An arginine on a β-strand of the target, an HTH arsR-type domain-containing protein from Weissella, stood out in the binding site, where an aspartate and two tyrosines of the starting nanobody converged on it. Around it, the nanobody's CDR2 lay against a helix and its CDR3 ran alongside a neighbouring strand.

Target sequence: MGDKMAQEQALLQAVAGFYKVLGNESRLAILHYMVMHPGPVYVSELVAQTGIAQPTVSKHLAILYQNHVVTRETSGNRVYYEIYDQHLKQTLEATFTHLEHMDISN

Starting binder: EVQLVESGGGLVQAGGSLRLSCAASGFTTIPGVMDWYRQAPGKQRVVVASILSDGTLLYSNSVKGRFTISRDNAKNTVYLQMNSLKPEDTAVYYCAAYVNDTSLLMMFQYWGQGTQVTVSS

Structure prediction before any mutation:
């Protein structure tokens, strides 16, 4: 009984923390691009496509990496990023699709 | 030539402290991210602390409150102050740099050789 309520509270805290990491417009712009362009993504693409300055892109990618929202890998020593897994990608896709519909209705 | 050289590792008793240094040379631009990673025996390498070019500090939950990352820009050196050390902190500690090259529009990763930290109970 008490363990079940404690486990539920821990889950809610983790989910709230996850949404706090996502609750930044620049980070969402980066994630939106990554969701719409499958495969490895380099900082240069994000700078070009989002218009966010390179130091700021690198900052948000570091935050996303530390919080397991994206992976950070290399080809040689060139760094690239991907969304952490398929479940997260699907969640982000659904969020963007839902809100895009609401914007059109307004 | 880009080089990262870690130092300051060693053997320490549980509850003790160590200060690691990562001396950087050969960079033409200031790295966007400087990380400390650790790799315990039989485990994968994981990030424990990061310092960004704007001074933002990030820590893993396992070290938050015990470890402090800092930087001396005049010496091109990043430090990891490790306090209240536990046997589970035993690992090889690596410094990594992530550099944005604006002319090539790429980010590059560089690693040091690592320094051993052993915490005895």
């Amino acid at each position: 009984m008490g363990d079940k309520m404690a486990q539920e509270q821990a889950l809610l805290q983790a989910v709230a923390g996850f949404y706090k990491v996502l609750g930044n417009e620049s980070r969402l712009a980066i994630l939106h691009y990554m969701v719409m362009h499958p495969g490895p993504v380099y900082v240069s693409e994000l700078v070009a496509q989002t218009g966010i300055a390179q130091p700021t892109v690198s900052k948000h990618l570091a935050i996303l990496y530390q919080n397991h929202v994206v992976t950070r890998e290399t080809s040689g020593n060139r760094v690239y990023y991907e969304i952490y897994d398929q479940h997260l990608k699907q969640t982000l896709e659904a969020t963007f699709t839902h809100l895009e519909h609401m914007d059109i209705s307004n | 030539e880009v080089q990262l050289v870690e130092s300051g590792g060693g053997l320490v008793q549980a509850g003790g402290s160590l200060r690691l240094s990562c001396a950087a040379s050969g960079f033409t631009t200031i790295p966007g991210v400087m990380d400390w990673y650790r790799q315990a025996p039989g485990k994968q390498r994981v990030v424990v602390a990061s310092i960004l070019s704007d001074g933002t500090l990030l820590y893993s939950n396992s070290v938050k409150g015990r470890f402090t990352i800092s930087r001396d820009n005049a010496k091109n050196t990043v430090y990891l102050q490790m306090n209240s050390l536990k046997p589970e902190d035993t690992a090889v500690y690596y410094c990594a740099a992530y550099v944005n090259d604006t002319s090539l529009l790429m980010m590059f990763q560089y690693w040091g050789q690592g320094t051993q930290v052993t915490v005895s109970s």

All structures and binding changes described here were predicted computationally, and none was observed in an experiment. Residues are numbered sequentially along each chain, not by an antibody scheme. In each round, edits were made to the best binder so far, called the template, and the variant was compared with it.

Round 1 tested Q109M in CDR3, where the glutamine rested against target T74 and shared a backbone hydrogen bond with target N77. Predicted binding went down relative to the template, which was retained. The variant could not be placed reliably on the target, so the cause remained unclear.

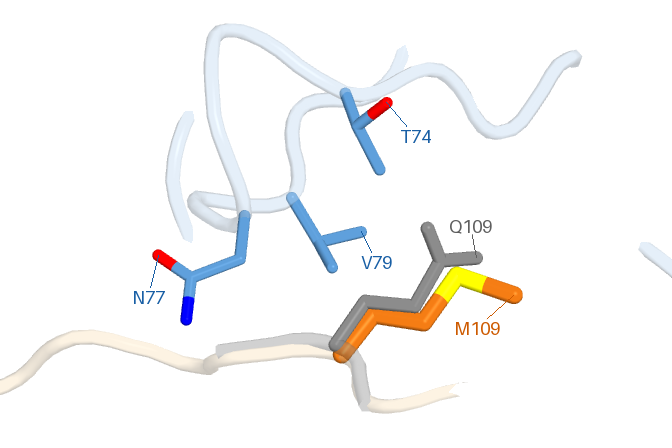
Q109M with target T74, N77 and V79; in close-ups the old side chain is gray, the new one orange and target residues blue. Dashes in these pictures mark polar contacts in a single prediction; the description keeps to bonds found in a majority of the models.

Round 2 combined two CDR3 edits, N100W/L105G. Binder N100 hydrogen-bonded to target Q54 and S58, while binder L105 contacted target S44, partly through a backbone hydrogen bond. The pair left the nanobody a weaker predicted binder and was dropped. No dependable model of the complex emerged, and neither edit could be blamed individually.

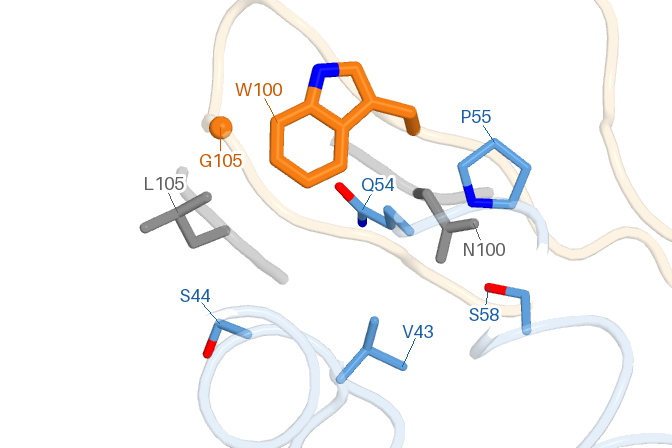
N100W/L105G superimposed on the template's pose, with target V43, S44, Q54 and S58.

Round 3 replaced the same leucine beside target S44 with glutamate, L105E. The computed comparison was a tie, and the template stayed. The glutamate still lay against S44, with a hydrogen bond between the two backbones, suggesting that this contact did not require a hydrophobic side chain.

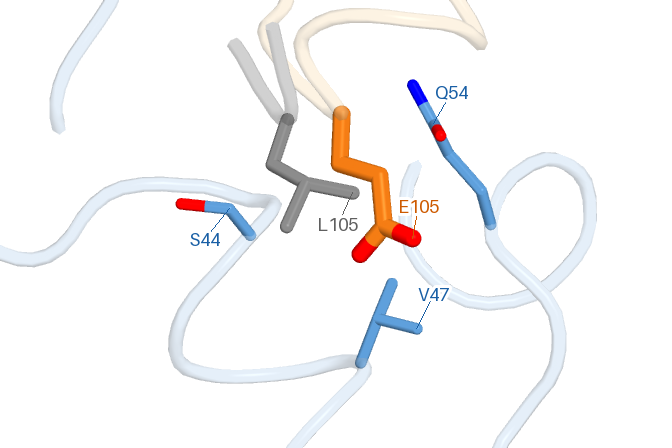
L105E with target S44, V47 and Q54.

Round 4 introduced D54Y in CDR2, where the aspartate lay against target K59 and formed a salt bridge with it. There was reason to expect weaker binding, and the edit was not kept. The variant's placement was uncertain, but a neutral tyrosine cannot pair charges with lysine, which probably contributed.

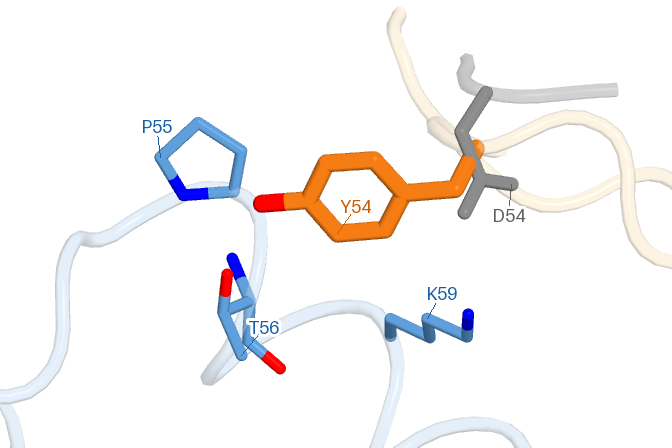
D54Y overlaid on the template's pose, with target P55, T56 and K59.

Round 5 examined M107V in CDR3. The methionine touched target V43, S58, V79 and Y81, and its backbone paired with that of V79. The edit was predicted to help binding and entered the template. Valine kept the V43 and V79 contacts and the backbone pairing, while binder L105 gained a backbone-to-backbone hydrogen bond with target S44. In this background, a compact, strand-favouring side chain may have let the loop settle more comfortably.

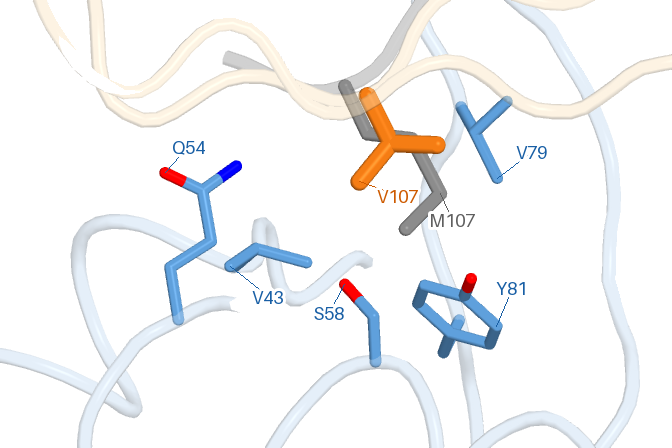
M107V with target V43, S58, V79 and Y81.

Round 6 made Y98R in CDR3, replacing a tyrosine that hydrogen-bonded to target R72 and leaned on both R72 and V79. Modelled binding fell far below that of the template, and the edit was discarded. No reliable bound arrangement was found; repulsion between the new arginine and target R72 was a plausible cause.

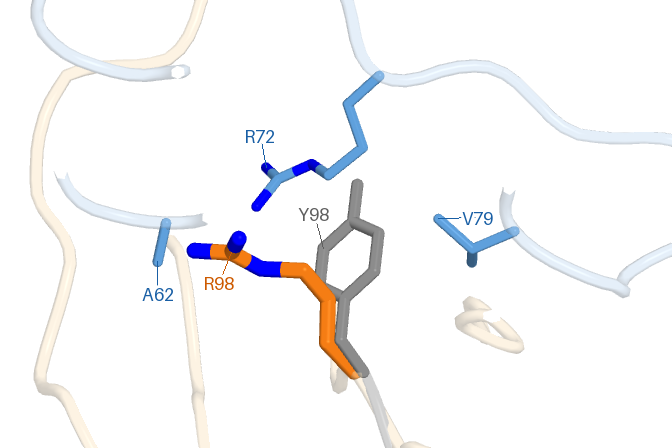
Y98R superimposed on the template's pose, with target A62, R72 and V79.

Round 7 applied D54Y to the template now carrying V107, again replacing the partner of target K59. This left a much weaker predicted binder, so the aspartate stayed. The complex was again poorly defined, and the result was consistent with a need for the salt bridge in both backgrounds.

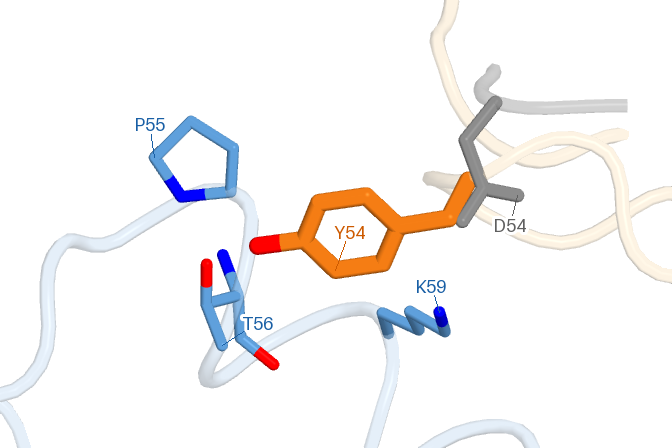
D54Y overlaid on the template's pose, with target P55, T56 and K59.

Round 8 tested D101H at a CDR3 aspartate that only grazed target Q54. The predicted advantage went to the template by a wide margin. The variant had no trustworthy placement, and so faint an original contact did not explain the loss.

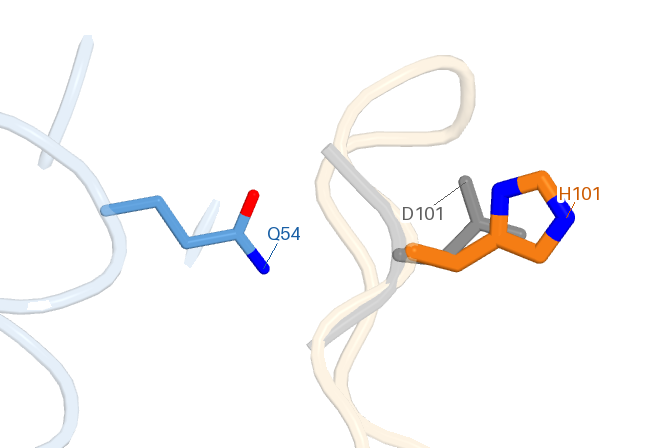
D101H laid over the template's pose, with target Q54.

Round 9 tested N100W alone, replacing an asparagine that now touched target Q54 and hydrogen-bonded to target S58. The model gave reason to expect much stronger binding, and the variant became the template. Tryptophan spread across target V43, S44 and Q54. Nearby, binder L105 lost its packing against S44 and altered its hydrogen bond to it, and binder M106 lost a backbone hydrogen bond to Q54. The surface covered by the indole ring presumably outweighed these losses. The different result in round 2 could have reflected either L105G or the methionine then at binder position 107.

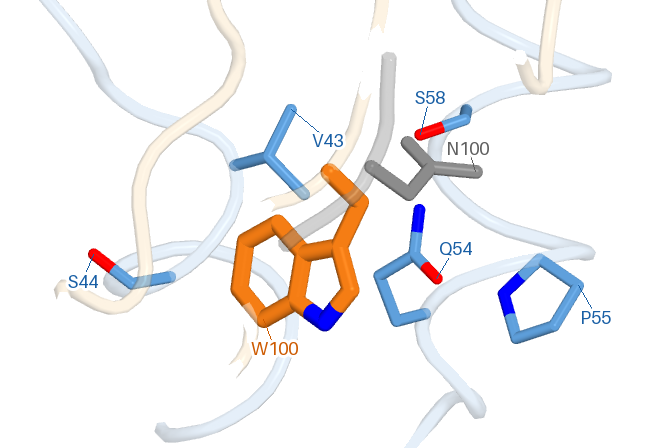
N100W with target V43, S44, Q54 and S58.

Round 10 made L52K/D54E in CDR2. The leucine sat against target K59 and A62, and the aspartate was salt-bridged to K59. Together the edits were predicted to hinder binding severely and were rejected. New contacts could not be assigned with confidence. A lysine beside target K59 may have been repelled, or the longer glutamate may have misaligned the salt bridge, but the two effects were not separated.

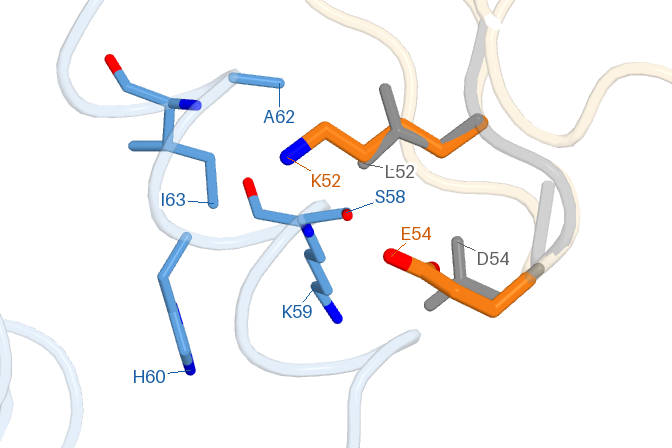
L52K/D54E superimposed on the template's pose, with target S58, K59, A62 and I63.

Round 11 introduced G32D in CDR1, where the glycine had no persistent contact with the target. Predicted binding rose, and the edit was carried forward. The aspartate hydrogen-bonded to target Q54 and S58 and rested against the latter. It probably supplied a partner for polar groups that binder N100 had engaged in the starting design.

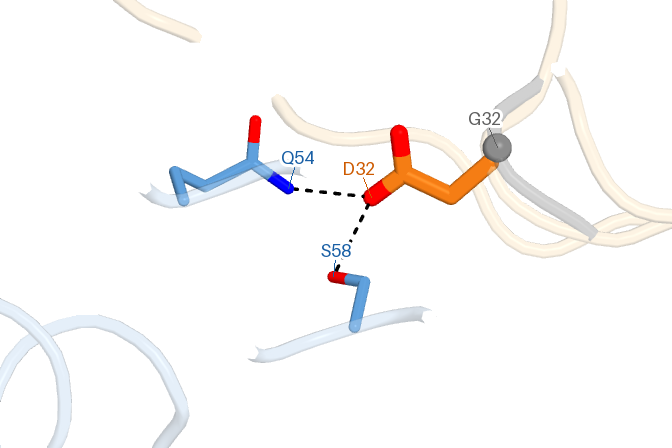
G32D with target Q54 and S58.

Round 12 examined F108Q in CDR3, where the phenyl ring lay on target N77 and R78. The edit left the binder weaker in the prediction and was set aside. Glutamine only brushed target N77 and V79, and binder M106 lost contact with target Y42. A flat ring probably covered the asparagine and arginine better than a flexible amide could.

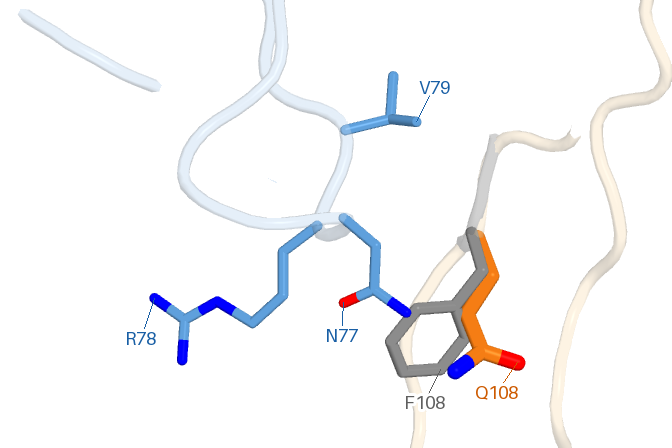
F108Q with target N77, R78 and V79.

Round 13 combined Y98L/M106D in CDR3. The tyrosine contacted target R72 and V79, and the methionine target Y42 and R78. The computed advantage went to the variant, which became the template. Leucine kept only the R72 contact. The aspartate formed a salt bridge with target R78 and hydrogen bonds to the backbone of target V43 and S44 and to the S44 side chain. Meanwhile, binder W100 lost contact with V43 and S44, and binder L105 lost its hydrogen bond to S44. The new polar network offered a plausible explanation, although neither edit was tested alone.

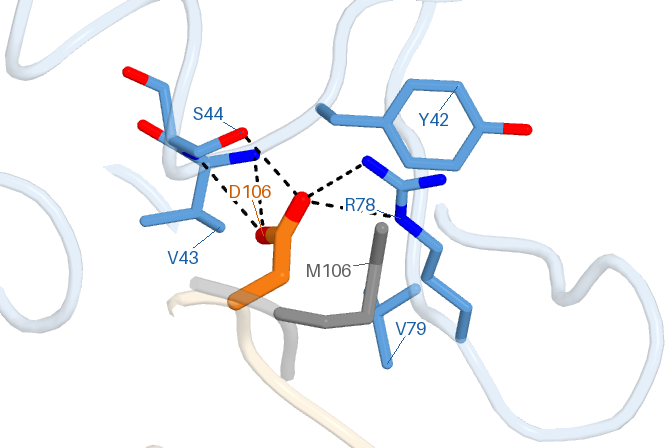
M106D with target Y42, V43, S44 and R78.

Round 14 tested F108N, again replacing the ring that covered target N77 and R78. Binding was expected to be weaker, and phenylalanine was retained. Asparagine reached N77 but not R78. Both amides tried here thus gave up the arginine contact, which suggested that it mattered.

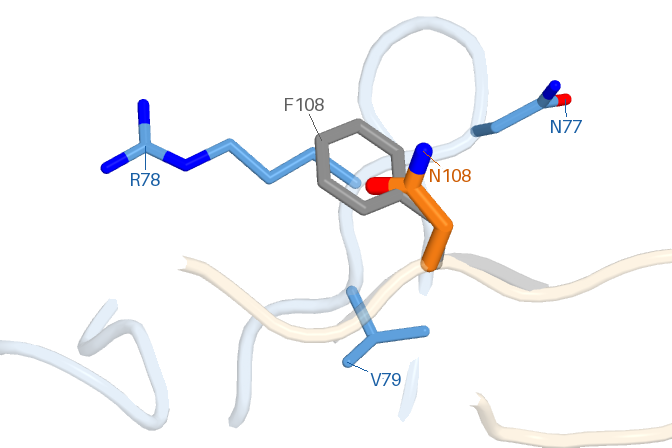
F108N with target N77, R78 and V79.

Round 15 restored methionine with V107M, where the valine touched target V43 and V79 and paired with the V79 backbone. For this binder the edit was predicted to be neutral, and valine stayed. Methionine made the same contacts, and binder W100 regained target V43 and S44. The benefit of valine in round 5 therefore appeared to depend on the surrounding residues.

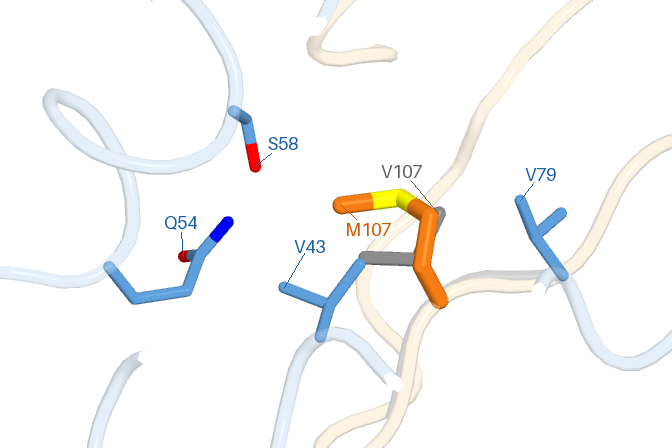
V107M with target V43, Q54, S58 and V79.

Round 16 made V107W at the same valine, against target V43 and V79. Predicted binding dropped sharply, and the template stood. Tryptophan kept the valine's contacts, reached target Y81 and S58, and hydrogen-bonded to S58, while binder W100 regained target S44. However, binder D32 lost both its hydrogen bond and its packing with S58. The bulky ring seemed to have displaced an interaction worth more than those it added.

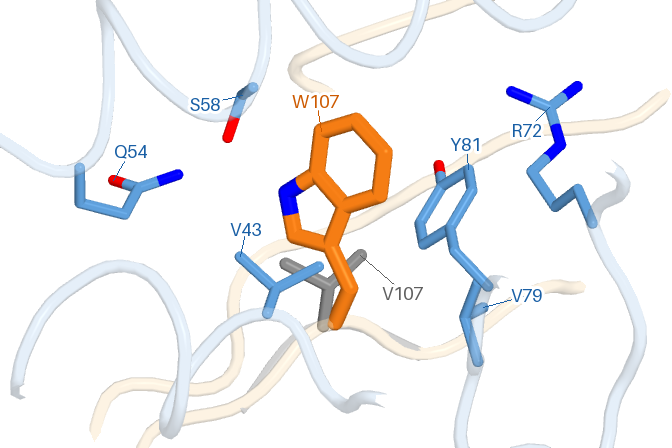
V107W with target V43, S58, V79 and Y81.

The best design overall was the round 13 variant, which carried G32D/Y98L/N100W/M106D/M107V and was predicted to bind far better than the starting nanobody, with a confidently modelled interface.

Final binder: EVQLVESGGGLVQAGGSLRLSCAASGFTTIPDVMDWYRQAPGKQRVVVASILSDGTLLYSNSVKGRFTISRDNAKNTVYLQMNSLKPEDTAVYYCAALVWDTSLLDVFQYWGQGTQVTVSS

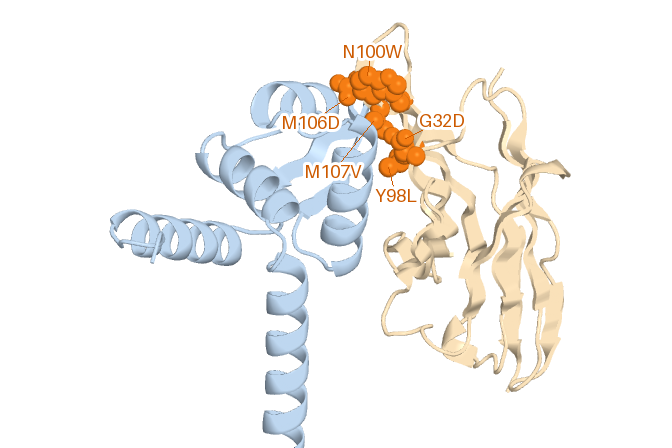
The whole final complex, with the target pale blue, the binder pale orange and side chains that differ from the start as orange spheres.

Taken together, the predictions favoured a binder that met the target's basic residues with aspartates: binder D35 at target R72, D54 at target K59 and D106 at target R78. Each of these basic side chains also had a hydrophobic neighbour, binder L98, L52 and F108 respectively. The backbones of binder V107 and Q109 paired with target V79 and N77, and position 107 suited valine or, in the final background, methionine. Around target Q54 and S58, the preferred combination was a broad aromatic at binder position 100 and a short hydrogen-bond acceptor at 32. Binder Y37, V47 and L58 completed the interface along the target helix from A62 to Q66, although they, like D35, were never varied.

The predictions disfavoured variants that placed a positive charge beside target R72 or K59, as well as tyrosine at binder position 54, amides at 108 and tryptophan at 107. They also supported keeping binder D101 and Q109, for reasons the contacts did not reveal, whereas position 105 accepted leucine or glutamate about equally.